User: The target is a DUF3833 domain-containing protein from Aureimonas: MKRRALCGAALAVSLGLLALPARAADDFSLRSFFAGHSVSGGEIRTLGLFRERFTARFEGQAKGDALDLDERFRFEDGPRLQRWHLVERGGRVTGTVETEDGEGKLQGPFPVSGTSGPDGAVLAYRGIAPGGGRWRFDFRHTITPRTDGTAGNRVRISRFGLPLAGARVTFAKSEAALAPHLADP

The starting antibody Fv, with its heavy (HC) and light (LC) chains each numbered sequentially, is: VH: EVQLVESGAEVKKPGSSVKVSCKASGDTFSRYLISWVRQAPGQGLEWMGGIAVKDGTTNYAQKFQGRVTITADESTSTAYMELSSLRSEDTAVYYCARSDLRGKPVSLDAPKFDVWGQGTTVTVSS VL: QSALTQPASVSGSLGQSVTISCTGSSSNGVYLVLVSWYQQHPGKAPNLMIYDDTRPSGVSNRFSGSKSGNTASLTISGLQAEDEADYYCSSLDSNHLWVFGGGTKLTVL

Reply: All structures and binding changes here are computational predictions, not laboratory measurements.

User: LC His96 hydrogen-bonds to the backbone of target Pro163. Does asparagine in its place raise, lower or preserve binding?

Reply: It lowers predicted binding, so the starting design remains the reference. Asparagine cannot be placed reliably; perhaps it is too short to keep that bond.

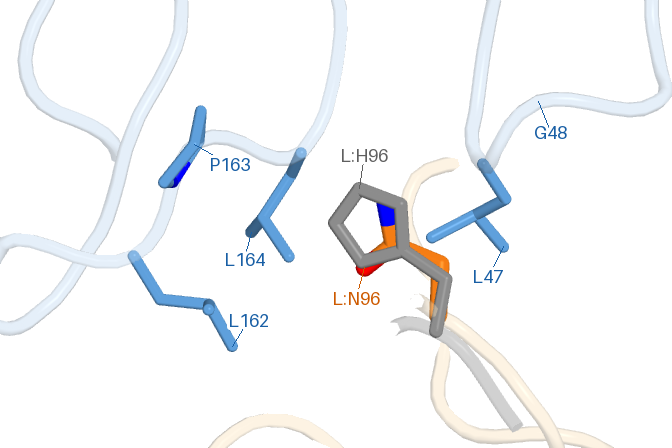
Asparagine (orange) in place of LC His96 (gray), with target residues including Pro163 in blue. These views use one predicted model apiece and draw its polar contacts as dashes; the text follows the consensus of the predictions, so the two can differ.

User: HC Leu33 rests against target Leu49. Does phenylalanine in its place undermine what the reference does well?

Reply: No, it is predicted to build on it, and this candidate becomes the reference. The ring touches target Leu49 and Phe50, probably covering this hydrophobic patch more fully. HC Ala52 also gains target Phe50, while LC Leu34 and LC Tyr51 meet target Trp135.

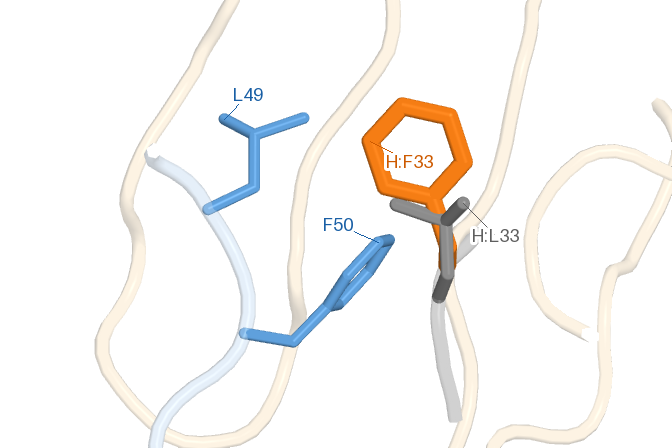
Phenylalanine in place of HC Leu33, with target Leu49 and Phe50.

User: HC Leu108 touches target Thr46, Phe137 and Leu164. Does phenylalanine in its place hurt binding?

Reply: No, computed binding is essentially unchanged, and leucine stays. The ring adds target Ile157 and Ala165, but leucine may already fill this space adequately.

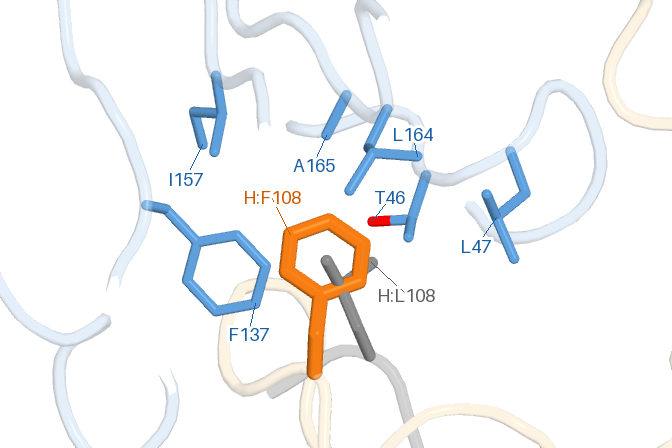
Phenylalanine in place of HC Leu108, with target Phe137, Ile157 and Leu164.

User: HC Leu101 lies against target Phe50. Does lysine in its place raise, lower or preserve binding?

Reply: It raises predicted binding and joins the reference. Lysine keeps that contact and forms a salt bridge with target Glu52, so its hydrocarbon stem and charged tip seem to suit this mixed surface. HC Asp55 also gains a hydrogen bond to the backbone of target Arg51.

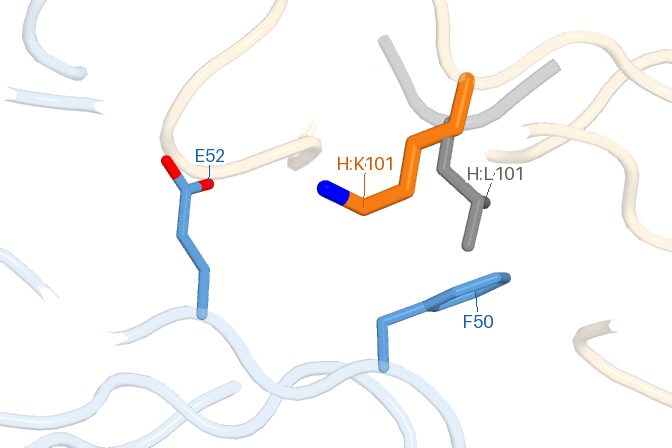
Lysine in place of HC Leu101, with target Phe50 and Glu52.

User: LC His96 now touches target Leu47 and Leu162 besides bonding to Pro163. Does phenylalanine in its place undermine the reference?

Reply: Yes, modelled binding falls sharply, so histidine stays. Phenylalanine reaches target Leu47 and Leu164, but its ring cannot donate a hydrogen bond, which likely explains the loss.

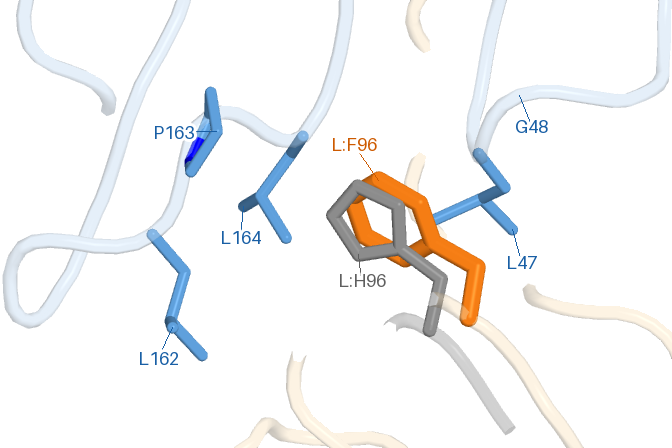
Phenylalanine in place of LC His96, with target Leu47, Pro163 and Leu164.

User: HC Asp55 hydrogen-bonds to the backbone of target Arg51, and LC Thr54 to target Arg134. Does tyrosine in place of HC Asp55, with glutamate in place of LC Thr54, hurt binding?

Reply: No, the pair is predicted to help, and both enter the reference. Tyrosine keeps the backbone bond and leans on target Phe50 and Arg51, while glutamate hydrogen-bonds to target Trp135. The added packing or the acid near target Arg134 could be responsible, but their effects cannot be separated.

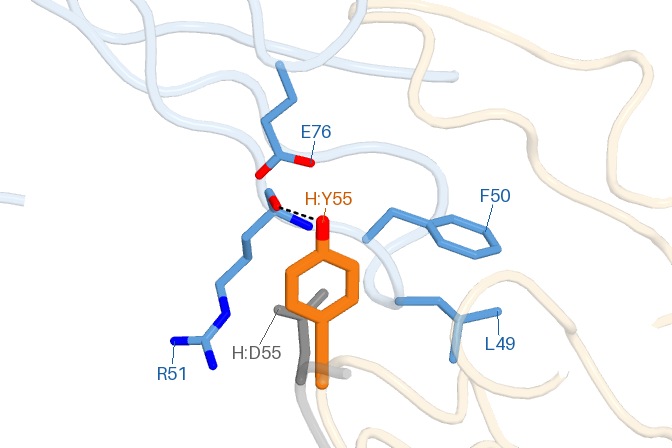
Tyrosine in place of HC Asp55, with target Phe50 and Arg51.

User: LC Val33 touches target Phe160 and Leu162, and its backbone bonds to target Arg159. Does phenylalanine in its place raise, lower or preserve binding?

Reply: It lowers computed binding, and valine is kept. The ring spreads across target Trp135, Phe137, Arg159, Phe160 and Leu164, but may crowd its neighbours. LC Asp52 loses its salt bridge to target Arg159, and LC Tyr51 and LC Glu54 lose contacts with target Trp135.

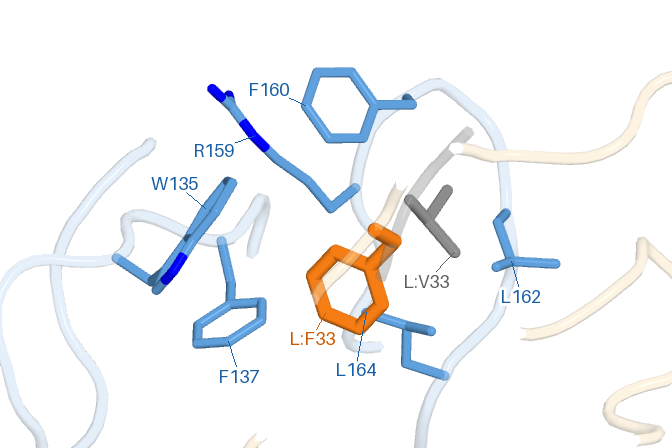
Phenylalanine in place of LC Val33, with target Trp135, Arg159 and Phe160.

User: LC His96 contacts target Leu47 and bonds to the Pro163 backbone. Does aspartate in its place undermine the reference?

Reply: Yes, the predicted damage is large, and the reference stands. No dependable arrangement emerges for aspartate. Its carboxylate cannot donate to a backbone carbonyl, and its charge probably fits poorly among leucines.

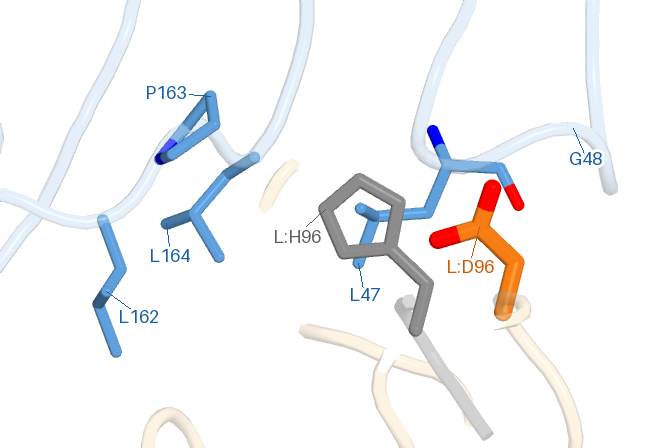
Aspartate in place of LC His96, with target Leu47, Leu162 and Pro163.

User: HC Thr57 sits against target Leu49 and hydrogen-bonds to its backbone. Does histidine in place of this threonine hurt binding?

Reply: Yes, it hurts modelled binding badly, so threonine stays. The ring's position is uncertain, leaving poor steric fit as only a possible explanation.

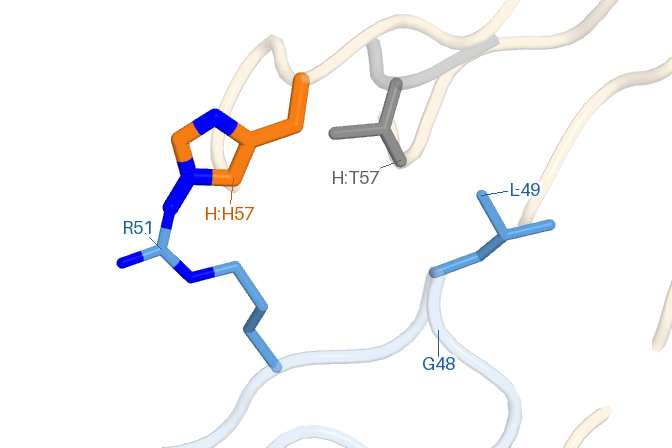
Histidine in place of HC Thr57, with target Gly48, Leu49 and Arg51.

User: HC Lys104 only grazes target Glu52, Asp77 and Gly131. Does histidine in its place raise, lower or preserve binding?

Reply: It preserves predicted binding and is not adopted. Histidine meets target Phe75 and Pro130, and its backbone bonds to target Asp77, yet these contacts bring no evident benefit.

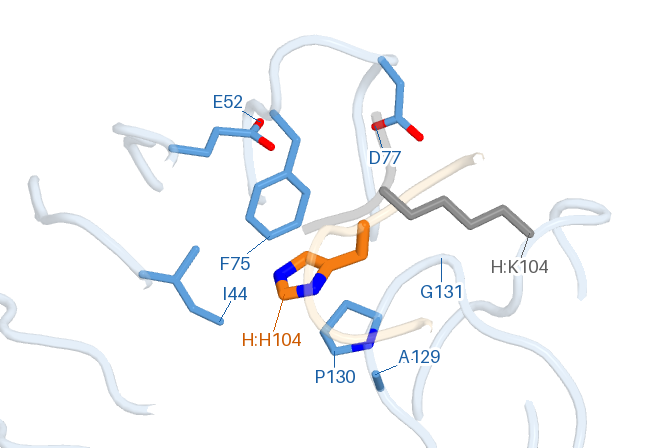
Histidine in place of HC Lys104, with target Phe75, Asp77 and Pro130.

User: HC Ala110 has no consistent contact with the target. Does leucine in its place undermine the reference?

Reply: No, it is predicted to build on it, giving a new reference. Leucine reaches target Leu47, plausibly burying surface that alanine is too small to cover. HC Pro111 also meets that residue, and HC Leu108 gains target Ala129.

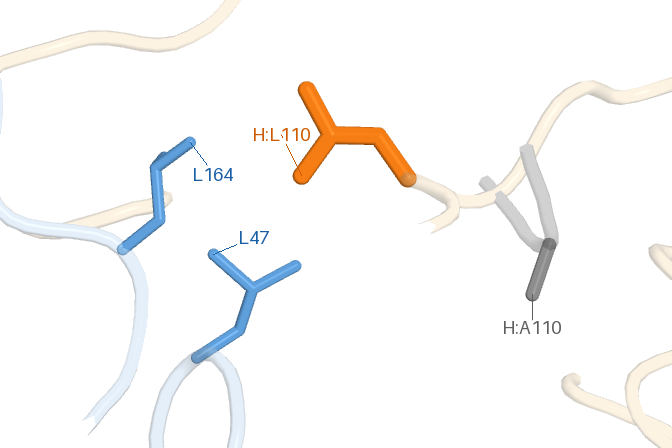
Leucine in place of HC Ala110, with target Leu47 and Leu164, the old binder overlaid on the new pose.

User: HC Thr57 bonds to target Leu49, and HC Val106 touches target Ile44, Glu52 and Phe75. Does isoleucine in place of each hurt binding?

Reply: No, expected binding is essentially unchanged, and neither is kept. HC Ile57 loses the hydrogen bond but touches target Leu49 and Arg51, while HC Ile106 adds target Phe54 and Phe73. HC Lys104 gains a salt bridge to target Glu52 as HC Lys54 loses one to target Glu76. Gains may offset losses, or threonine's branched shape may matter more than its hydroxyl.

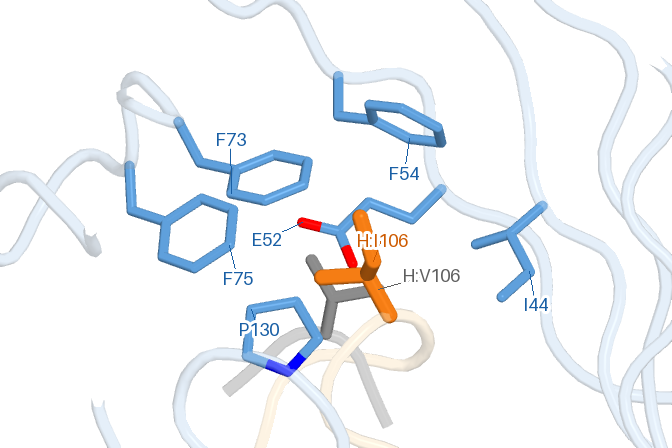
Isoleucine in place of HC Val106, with target Ile44, Phe54, Phe73 and Phe75.

User: Does isoleucine in place of HC Val106 alone, beside target Ile44, Glu52 and Phe75, raise, lower or preserve binding?

Reply: It preserves computed binding, so valine stays. Isoleucine trades target Glu52 for Phe54. This suggests that the substitution at HC Thr57 is roughly neutral too.

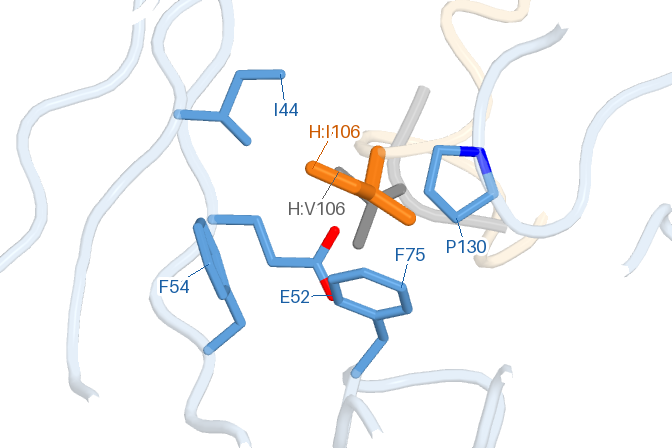
Isoleucine in place of HC Val106, with target Ile44, Phe54 and Phe75.

User: HC Pro105 brushes target Asp77 and Pro130, while HC Pro111 touches target Leu47 and Phe50. Does alanine in place of HC Pro105, with leucine in place of HC Pro111, undermine the reference?

Reply: No, it keeps pace in the predictions, and both prolines stay. Alanine touches target Phe75 and bonds through its backbone to target Thr46, while leucine finds no lasting partner. The loop seems to rearrange without net gain.

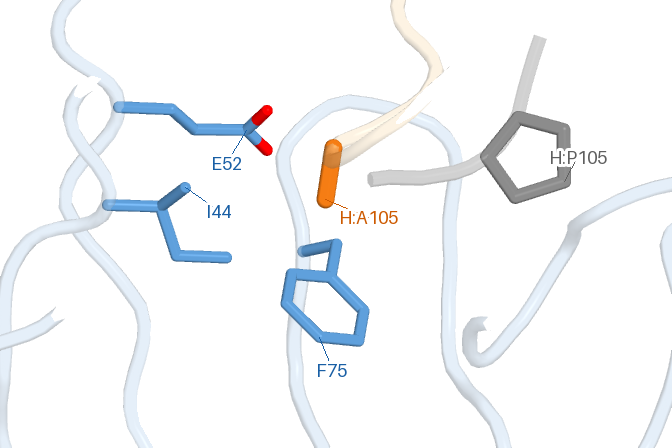
Alanine in place of HC Pro105, with target Ile44, Glu52 and Phe75, the old binder overlaid on the new pose.

User: LC Tyr31 rests on target Leu162. Does lysine in its place hurt binding?

Reply: No, modelled binding is about the same, and the reference stands. Lysine merely skims target Phe160, suggesting that the tyrosine contact contributes little.

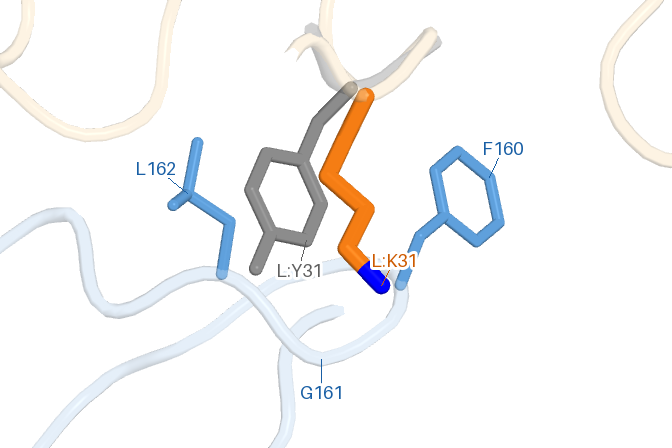
Lysine in place of LC Tyr31, with target Phe160 and Leu162.

User: HC Asn59 grazes target Leu47 and Leu49, while LC Glu54 forms a salt bridge with target Arg134 and a hydrogen bond with target Trp135. Does valine in place of HC Asn59, with asparagine in place of LC Glu54, raise, lower or preserve binding?

Reply: It lowers predicted binding, so neither is adopted. Valine settles against target Leu49, but asparagine hardly reaches target Arg134. Losing glutamate's interactions is a plausible cause, though neither substitution is assessed alone.

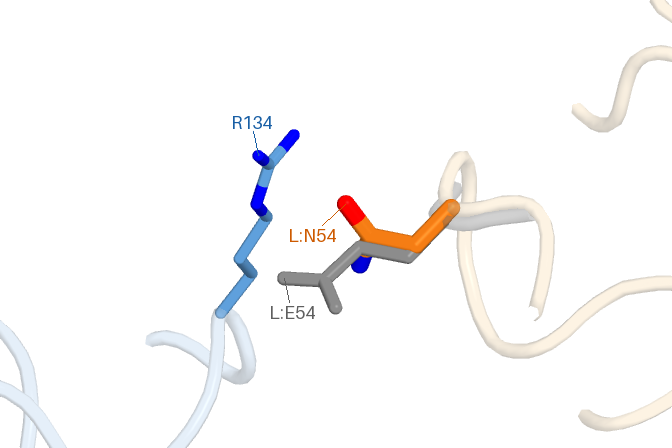
Asparagine in place of LC Glu54, with target Arg134, the old binder overlaid on the new pose.

User: Which candidate ranks best overall?

Reply: The one carrying HC Phe33, Tyr55, Lys101 and Leu110 with LC Glu54. It has a confidently modelled interface and far better predicted binding than the start: VH: EVQLVESGAEVKKPGSSVKVSCKASGDTFSRYFISWVRQAPGQGLEWMGGIAVKYGTTNYAQKFQGRVTITADESTSTAYMELSSLRSEDTAVYYCARSDKRGKPVSLDLPKFDVWGQGTTVTVSS VL: QSALTQPASVSGSLGQSVTISCTGSSSNGVYLVLVSWYQQHPGKAPNLMIYDDERPSGVSNRFSGSKSGNTASLTISGLQAEDEADYYCSSLDSNHLWVFGGGTKLTVL

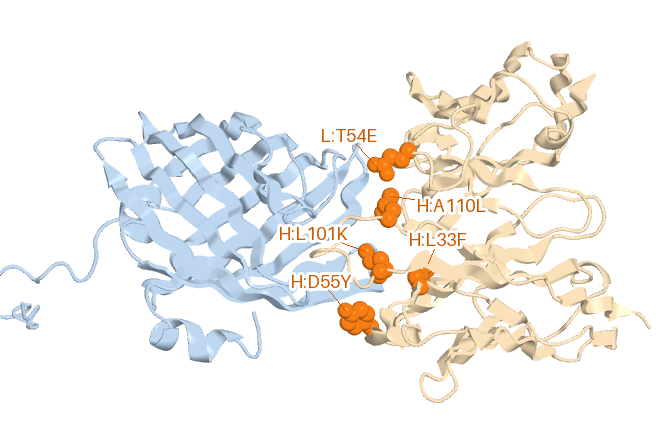
The final complex, with the target pale blue, the binder pale orange and side chains that differ from the start as orange spheres.

User: What does this target want from a binder?

Reply: The predictions favor hydrophobic cover for target Leu47, Leu49 and Phe50, using an aromatic ring at HC 33 and leucine at HC 110. Lysine suits HC 101, although its salt bridge does not persist in the final model. Medium aliphatic side chains suffice at HC 106 and HC 108, facing target Ile44 and Phe137.

They also favor histidine at LC 96, bonded to the backbone of target Pro163, and acids at LC 52 to 54 facing target Arg134 and Arg159. LC Glu54 and HC Tyr55 show their benefit as a pair.

Avoid asparagine, phenylalanine or aspartate at LC 96, and keep LC 33 and HC 57 compact and branched, since a ring at either weakens predicted binding. Extra contacts alone do not make a better candidate, especially when they displace existing polar bonds.